# Side-chain swaps in a nanobody against a Nitrospirota OB-fold protein

The target was a Zn-ribbon domain-containing OB-fold protein from Nitrospirota, or possibly one domain of it. Its site combined strands with neighboring loops and carried both hydrophobic and charged side chains.

Target sequence: MARKKKEPRPDVVPFEIPDRIEMNYRYSYGGISPFFRAIKEEANLLGSRCARCKKTYLPPRINCSQCYRPTKWVPLGNEGTVITCTTVYYATSRFFSKTPFVCAYIRVDGADTLLLQNIILDDVTQARPGIRVRALFRPERKGEMADFYFVPV

Starting nanobody (VHH): QVQLQESGGGLVMTGGSLRLSCAVSGRIPAYAIMAWFRQAPGKEREFVSGMAWYDGTTYSADSVKDRFTISRDKTKNTVYLQMNSLKPEDTAVYYCAAVDPYGITLSNLEEGVKYWGQGTQVTVSS

A model of the two together, with the target as the first chain:
Amino acid sequence: MARKKKEPRPDVVPFEIPDRIEMNYRYSYGGISPFFRAIKEEANLLGSRCARCKKTYLPPRINCSQCYRPTKWVPLGNEGTVITCTTVYYATSRFFSKTPFVCAYIRVDGADTLLLQNIILDDVTQARPGIRVRALFRPERKGEMADFYFVPV
Amino acid sequence: QVQLQESGGGLVMTGGSLRLSCAVSGRIPAYAIMAWFRQAPGKEREFVSGMAWYDGTTYSADSVKDRFTISRDKTKNTVYLQMNSLKPEDTAVYYCAAVDPYGITLSNLEEGVKYWGQGTQVTVSS
């Protein structure tokens, strides 16, 4: 039985093209810039309050989520309560804190919403809902969420 | 209770290097900043370099930030200051300190010091 030879299809041989994309951005926080300015310049947590609904947001919102009216800025304290938390054992580059670390939803006193932030503990097994925490701000701040974290009171 | 003991000071020529060690007896809280300060004769004590204990973020005074490097060995509970390209102006007693950073900025970091070491002399000769 004669076997007809067909031209094989051309092999697709991948080749590598080294490339690098770097971008620099300048951006604004827009209407919530006062929150980040308070972190950077005052080491303080700045919430926002809807006068009509009497609801205080932290993180702040420009407009109330219920009635959509503009909110007003209100300083908050640095203490709060852990509502829920989890231990993180692996993180991406933006979280190049040493693992493990605790990430939590915290209700800061005076706020009606929850703030997601890291808790720094000597022993991560001590993190649980209900513990009291306080914000600690880094001595050098850039106006970003990484400028502070929470510790047990 | 935390106790701090510096070592590694001495006499060195301009351009030389020294490594200071700070052995910590006791537990360093995760939120603490471990820092080096120095005091030259007749001058106020000044911040040199510090490290946030939890994540290793470092801070340095502008006068030393290209020459001095703070580091640690968590297994030995020890903080180091590598001092390179030493100048006569670096002559001082160097102190290790444990700092509670609550309410503190870099410009007043000394106000948060809870524990001081005894100090180690560094002398840089011409």

Numbering is sequential along each chain, with no antibody scheme. The structures were predicted, and all binding outcomes were computed from them rather than measured.

The modelled site centered on the target's Leu136 to Arg141 stretch, with Ile120, Asp122 and Val151 nearby. All three nanobody CDR loops reached it. Each round made swaps in the current lead, meaning the best design so far, and was compared with it.

## Round 1: Y59F

Y59F was predicted to weaken binding. In CDR2, Tyr59 had rested against target Pro139 and Glu140, but the Phe variant could not be placed reliably. Only a hydroxyl was removed, and the starting contacts did not explain its importance. Tyr stayed.

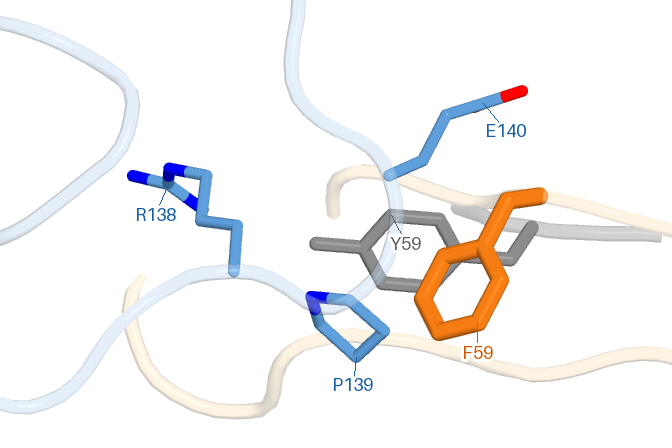
Y59F beside target Arg138, Pro139 and Glu140, with the old side chain gray, the new one orange and target residues blue. Dashes in these pictures mark polar contacts in a single prediction; the discussion ignores those that don't recur across predictions.

## Round 2: Y54F

With Y54F, predicted affinity increased. Tyr54 in CDR2 had leaned on target Ile120, whereas Phe54 also reached Arg138 and Tyr149. Losing the hydroxyl probably let the ring settle among these side chains without burying a polar group. This variant became the current lead.

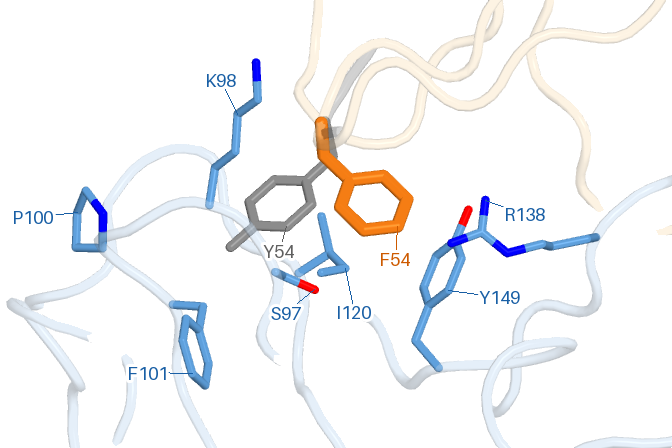
Y54F with target Lys98, Ile120, Arg138 and Tyr149.

## Round 3: F54I

F54I was strongly disfavored by the calculation. The CDR2 ring had bridged target Ile120, Arg138 and Tyr149, and with Ile no dependable binding mode emerged. A shorter, branched side chain presumably could not cover the same surface, so Phe54 remained.

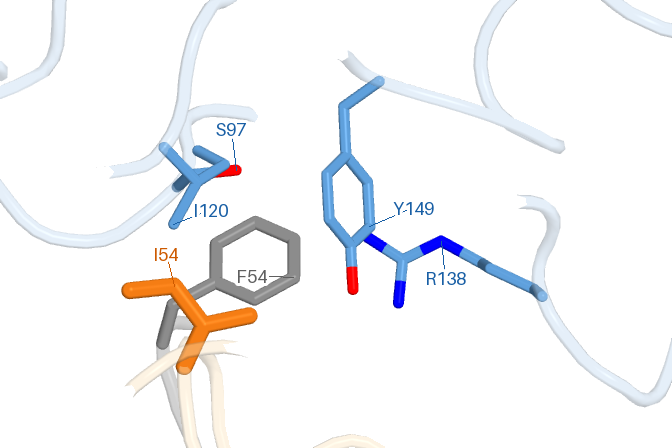
F54I with target Ile120, Arg138 and Tyr149.

## Round 4: T105F

Predicted binding was weaker with T105F, and the swap was dropped. Thr105 in CDR3 had only grazed target Pro139, while Phe lay against Ala43 and Arg141. The added contact brought no benefit, for reasons the contacts alone did not reveal.

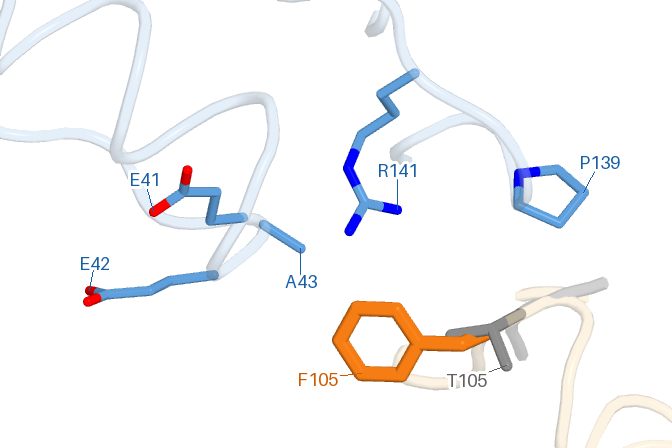
T105F near target Ala43, Pro139 and Arg141.

## Round 5: D55S

D55S lowered predicted affinity sharply. Asp55 in CDR2 had formed a salt bridge with target Arg138, and the Ser variant had no trustworthy placement. Small, neutral Ser cannot pair charges with arginine, the likely reason for the loss. Asp55 was retained.

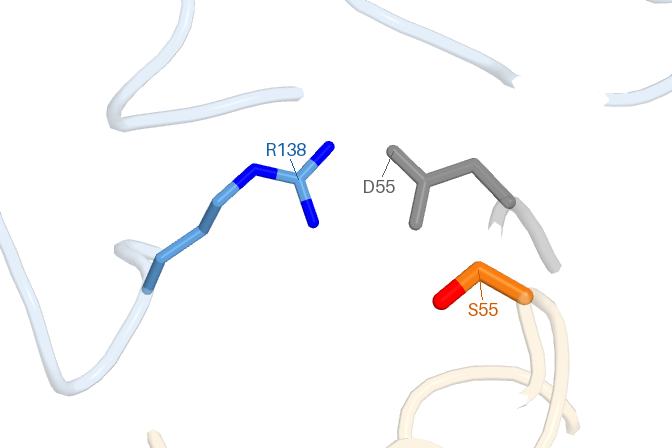
D55S beside target Arg138.

## Round 6: I104N

I104N was favored by the calculation. Ile104 in CDR3 had hardly met target Pro139, whereas Asn104 hydrogen-bonded through its own backbone to Arg141. Elsewhere, binder Asp100 gained a salt bridge with target Arg134, and binder Tyr102 left Arg134 and Leu136.

Since the new bond used the backbone, Asn may have helped by letting the loop rearrange. It was carried forward alongside Phe54.

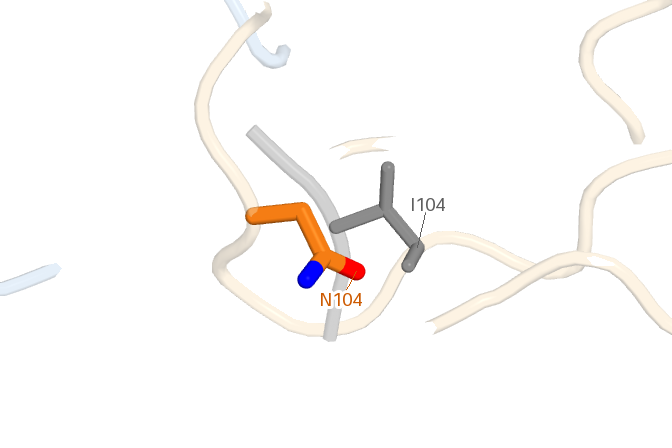
I104N, with no target residue close enough to be drawn.

## Round 7: T105S

T105S left predicted binding essentially unchanged. Thr105 had brushed target Pro139 and Arg141, and Ser brushed just Pro139. The methyl group apparently did little at this edge of CDR3, and the current lead kept Thr.

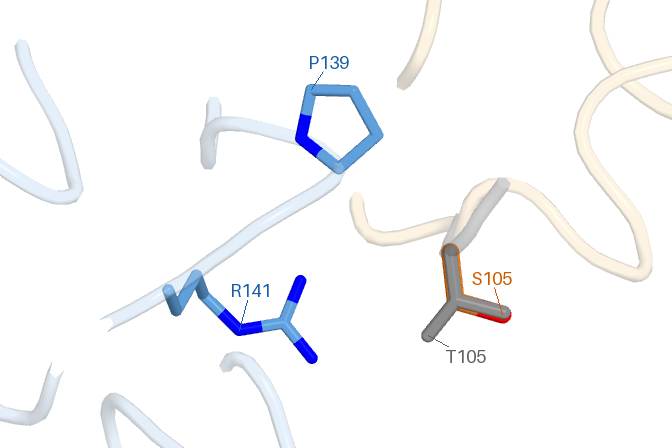
T105S near target Pro139 and Arg141.

## Round 8: F54I

Tried with Asn104 now present, F54I was predicted to weaken binding. Ile held on to target Ile120 but lost Arg138 and Tyr149, and binder Tyr59 lost a hydrogen bond it had by then formed with Arg138.

Binder Arg27 gained a salt bridge to target Asp122, and binder Gly103 a backbone hydrogen bond to Arg141. These evidently did not make up for the ring, and Phe54 stayed.

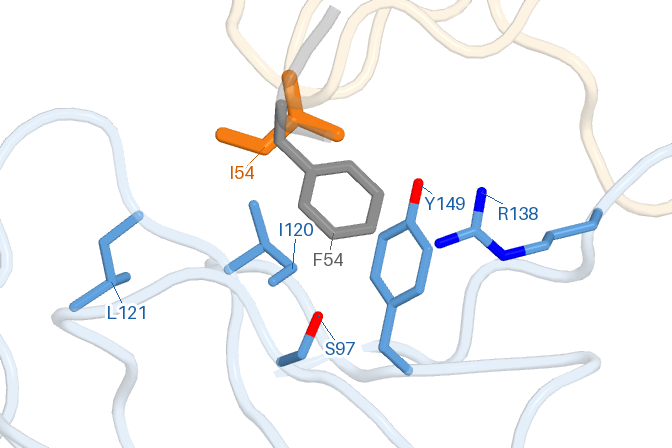
F54I among target Ile120, Leu121, Arg138 and Tyr149.

## Round 9: L106E

Predicted affinity fell steeply with L106E, which was discarded. Leu106 in CDR3 had covered target Pro139 and Glu140. Glu made no lasting contact, plausibly because a carboxylate suits neither a proline ring nor an acidic neighbor.

The nanobody shifted, with its Tyr102 picking up target Arg134, Val151 and the Pro152 backbone. Meanwhile, binder Tyr31 lost target Leu136, binder Phe54 lost Arg138, and binder Asp100 lost its salt bridge.

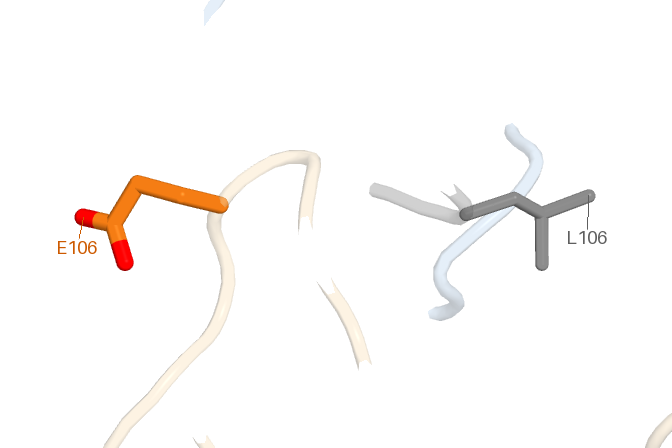
L106E, with the old binder laid onto the new pose and no target residue close enough to be drawn.

## Round 10: R27I, I28T, Y59K and D100R

Together, R27I, I28T, Y59K and D100R were strongly disfavored by the calculation. The complex could not be modelled with confidence, and none was kept.

Arg27 and Ile28 in CDR1 had only skimmed target Asp122. Binder Tyr59 had hydrogen-bonded to target Arg138 while covering Pro139 and Glu140, and binder Asp100 had paired with Arg134. Putting positive charges near both arginines may have caused repulsion, though no single swap could be blamed.

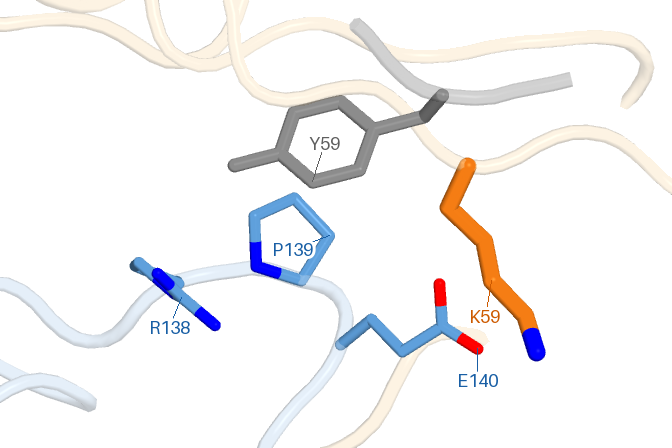
Y59K with target Arg138, Pro139 and Glu140.

## Round 11: L106H

L106H decreased predicted affinity. His sat against target Ala43 and Arg141 instead of Pro139 and Glu140. Binder Tyr102 regained target Arg134 and Leu136, but binder Phe54 lost Arg138. The polar ring seemed a poorer partner for proline than Leu, which stayed.

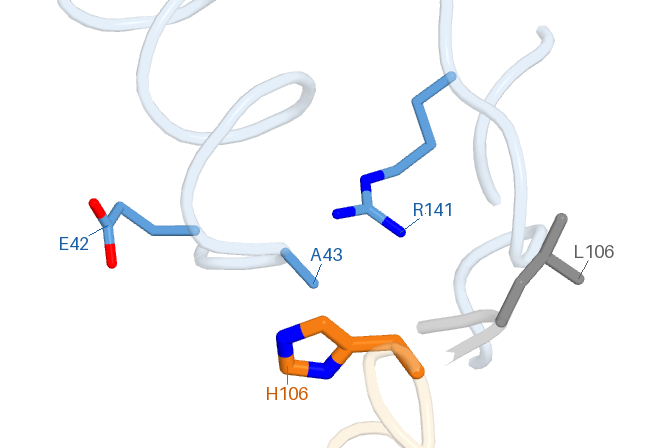
L106H near target Glu42, Ala43 and Arg141, with the old binder laid onto the new pose.

## Round 12: L106W

Predicted binding was much weaker with L106W. Leu's fit against target Pro139 and Glu140 gave way to an uncertain placement of the nanobody. Trp is hydrophobic but much bulkier, which suggested that size and shape mattered here too. Leu106 remained.

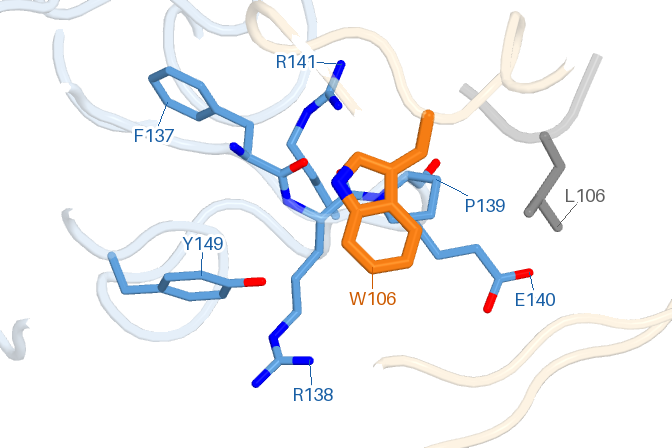
L106W laid onto the earlier design's pose, with target Phe137, Arg138, Pro139, Glu140 and Arg141.

## Round 13: F54Y, T57R, Y102L and N104I

The combination of F54Y, T57R, Y102L and N104I was predicted to weaken binding greatly and was not kept. In CDR2, Tyr54 touched only target Ile120. Arg57 pressed its positive charge close to target Arg138, which Thr had scarcely reached.

In CDR3, position 102 traded a hydrogen bond to target Asn78 for contact with Arg134 and Leu136. Ile104 lost the backbone bond to target Arg141, and binder Asp100 lost its salt bridge, although binder Arg27 gained one with target Asp122. Reversing two earlier gains probably contributed, but the effects could not be separated.

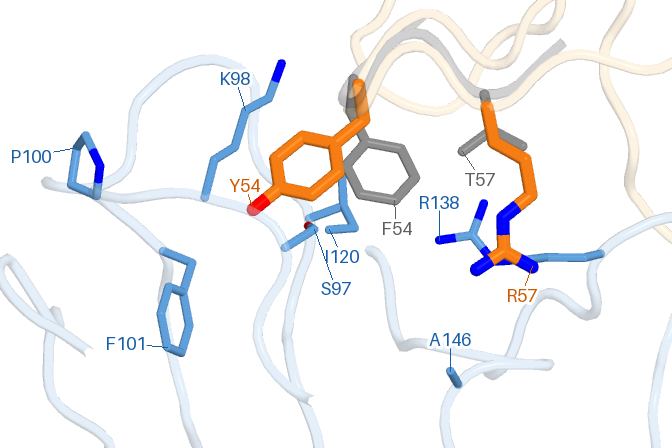
F54Y and T57R with target Lys98, Ile120 and Arg138.

## Round 14: R27H, F54V, D55Y and Y102L

The calculation disfavored R27H, F54V, D55Y and Y102L as a set, leaving the current lead in place. Binder Val54 reached only target Ile120. Binder Tyr55 took over the Ile120, Arg138 and Tyr149 patch and hydrogen-bonded to Arg138, perhaps a partial substitute for the missing Phe and salt bridge.

In CDR1, His27 stayed marginal to target Asp122, and Ala30 lost its hold on that residue. Binder Leu102 had no stable partner, and binder Tyr59 lost its bond to target Arg138. No swap's share was isolated.

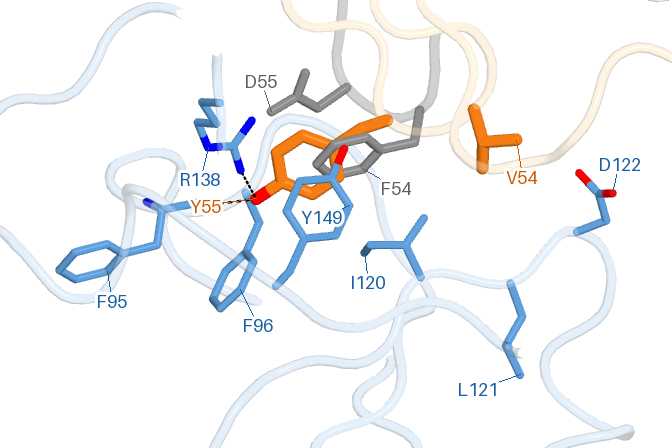
D55Y and F54V with target Ile120, Asp122, Arg138 and Tyr149.

## Round 15: T57K

T57K made no appreciable difference to predicted affinity and was not adopted. Like Thr, Lys only grazed target Arg138. A positive charge was therefore tolerated at this CDR2 position, possibly because the flexible side chain could point away.

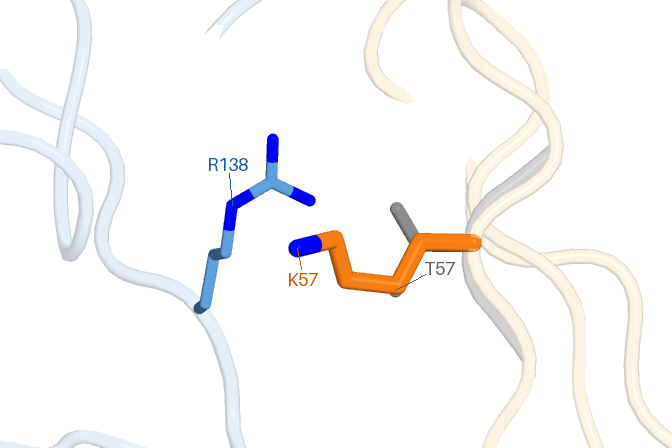
T57K beside target Arg138.

## Round 16: Y31W, Y59R, P101E and L109D

With Y31W, Y59R, P101E and L109D, predicted affinity decreased greatly. No credible complex emerged, and the set was dropped.

Tyr31 in CDR1 had covered target Leu136 and Val151, while Pro101 and Leu109 in CDR3 had met Leu136 and Pro139, respectively. Binder Tyr59 had engaged target Arg138, Pro139 and Glu140. Added bulk and charge at these largely nonpolar contacts were plausible causes, though individually untested.

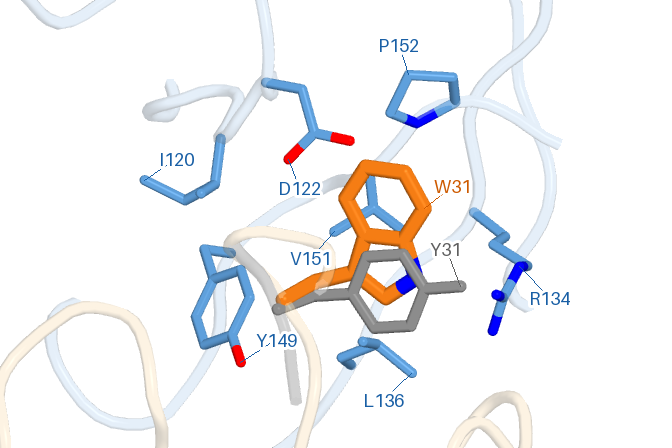
Y31W with target Asp122, Leu136, Tyr149 and Val151.

## Round 17: Y102L, G103N, T105S and E110A

Predicted binding was stronger with Y102L, G103N, T105S and E110A, all in CDR3. Gly103 had made only glancing contacts. Asn103 hydrogen-bonded to the target backbone at Ala135 and Phe137 and nestled against Leu136 and Phe137. An amide can donate and accept hydrogen bonds, which suits an exposed strand edge.

Leu102 gave up the bond to target Asn78, Ser105 just brushed Pro139, and position 110 still had no steady partner. Binder Asp100 lost its salt bridge to target Arg134. Asn103 looked the likeliest contributor but was never tested alone. All four swaps entered the current lead.

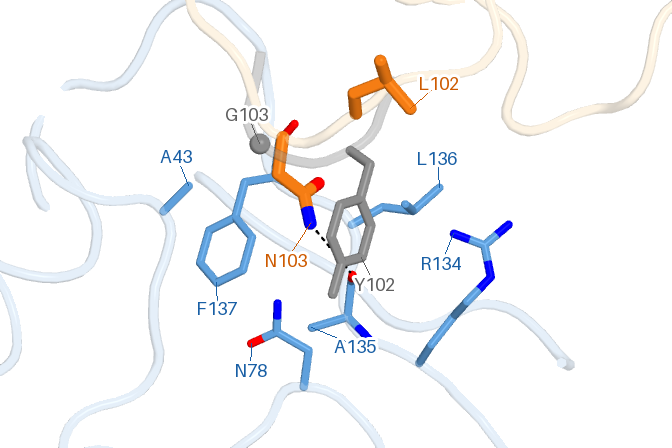
G103N and Y102L with target Asn78, Ala135, Leu136 and Phe137.

## Round 18: F54L

F54L was predicted to weaken binding substantially. Leu touched target Phe96 and Ile120 but let go of Arg138 and Tyr149. Binder Tyr59 lost its bond to target Arg138, while binder Asp100 recovered its salt bridge with Arg134. As with Ile, hydrophobicity apparently could not replace a flat ring, and Phe54 stayed.

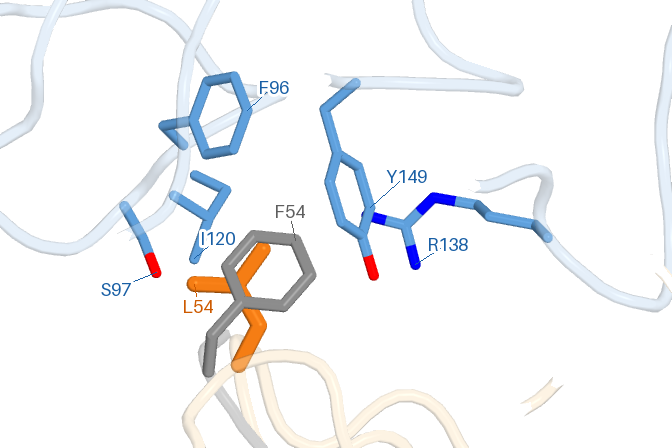
F54L with target Phe96, Ile120, Arg138 and Tyr149.

## The resulting design

The best design came from round 17 and carried Y54F, Y102L, G103N, I104N, T105S and E110A. Its predicted binding was much stronger than the starting nanobody's, and its interface was modelled with confidence.

Final sequence: QVQLQESGGGLVMTGGSLRLSCAVSGRIPAYAIMAWFRQAPGKEREFVSGMAWFDGTTYSADSVKDRFTISRDKTKNTVYLQMNSLKPEDTAVYYCAAVDPLNNSLSNLAEGVKYWGQGTQVTVSS

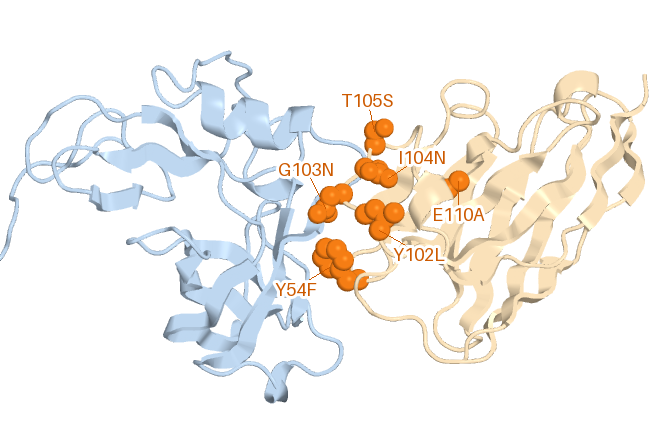
The whole final complex, with the target pale blue, the binder pale orange and side chains that differ from the start shown as orange spheres.

## What this target wants from a binder

The predictions favored surrounding target Arg138 with three CDR2 residues: Phe54 as a nonpolar ring spanning Ile120 and Tyr149, Asp55 as a charge partner, and Tyr59 as a hydrogen-bonding aromatic over Pro139 and Glu140.

In CDR3, they favored medium-sized, hydrophobic Leu106 against target Pro139 and polar Asn104, whose backbone bonded to Arg141. Asn103 along the target backbone belonged to a favored combination. The final model also placed binder Ile33 and Leu109 on target Pro139, binder Tyr31 on Leu136 and Val151, and binder Ala30 on Asp122, though none was varied alone.

The swaps to avoid, by these calculations, were aliphatic residues or Tyr at binder position 54, Ser at 55, Phe at 59 or 105, and charged, polar or oversized replacements at 106. Lys57 and Ser105 were tolerated. Extra contacts around the rim generally did not raise predicted affinity when the hold on target Arg138 and Pro139 loosened.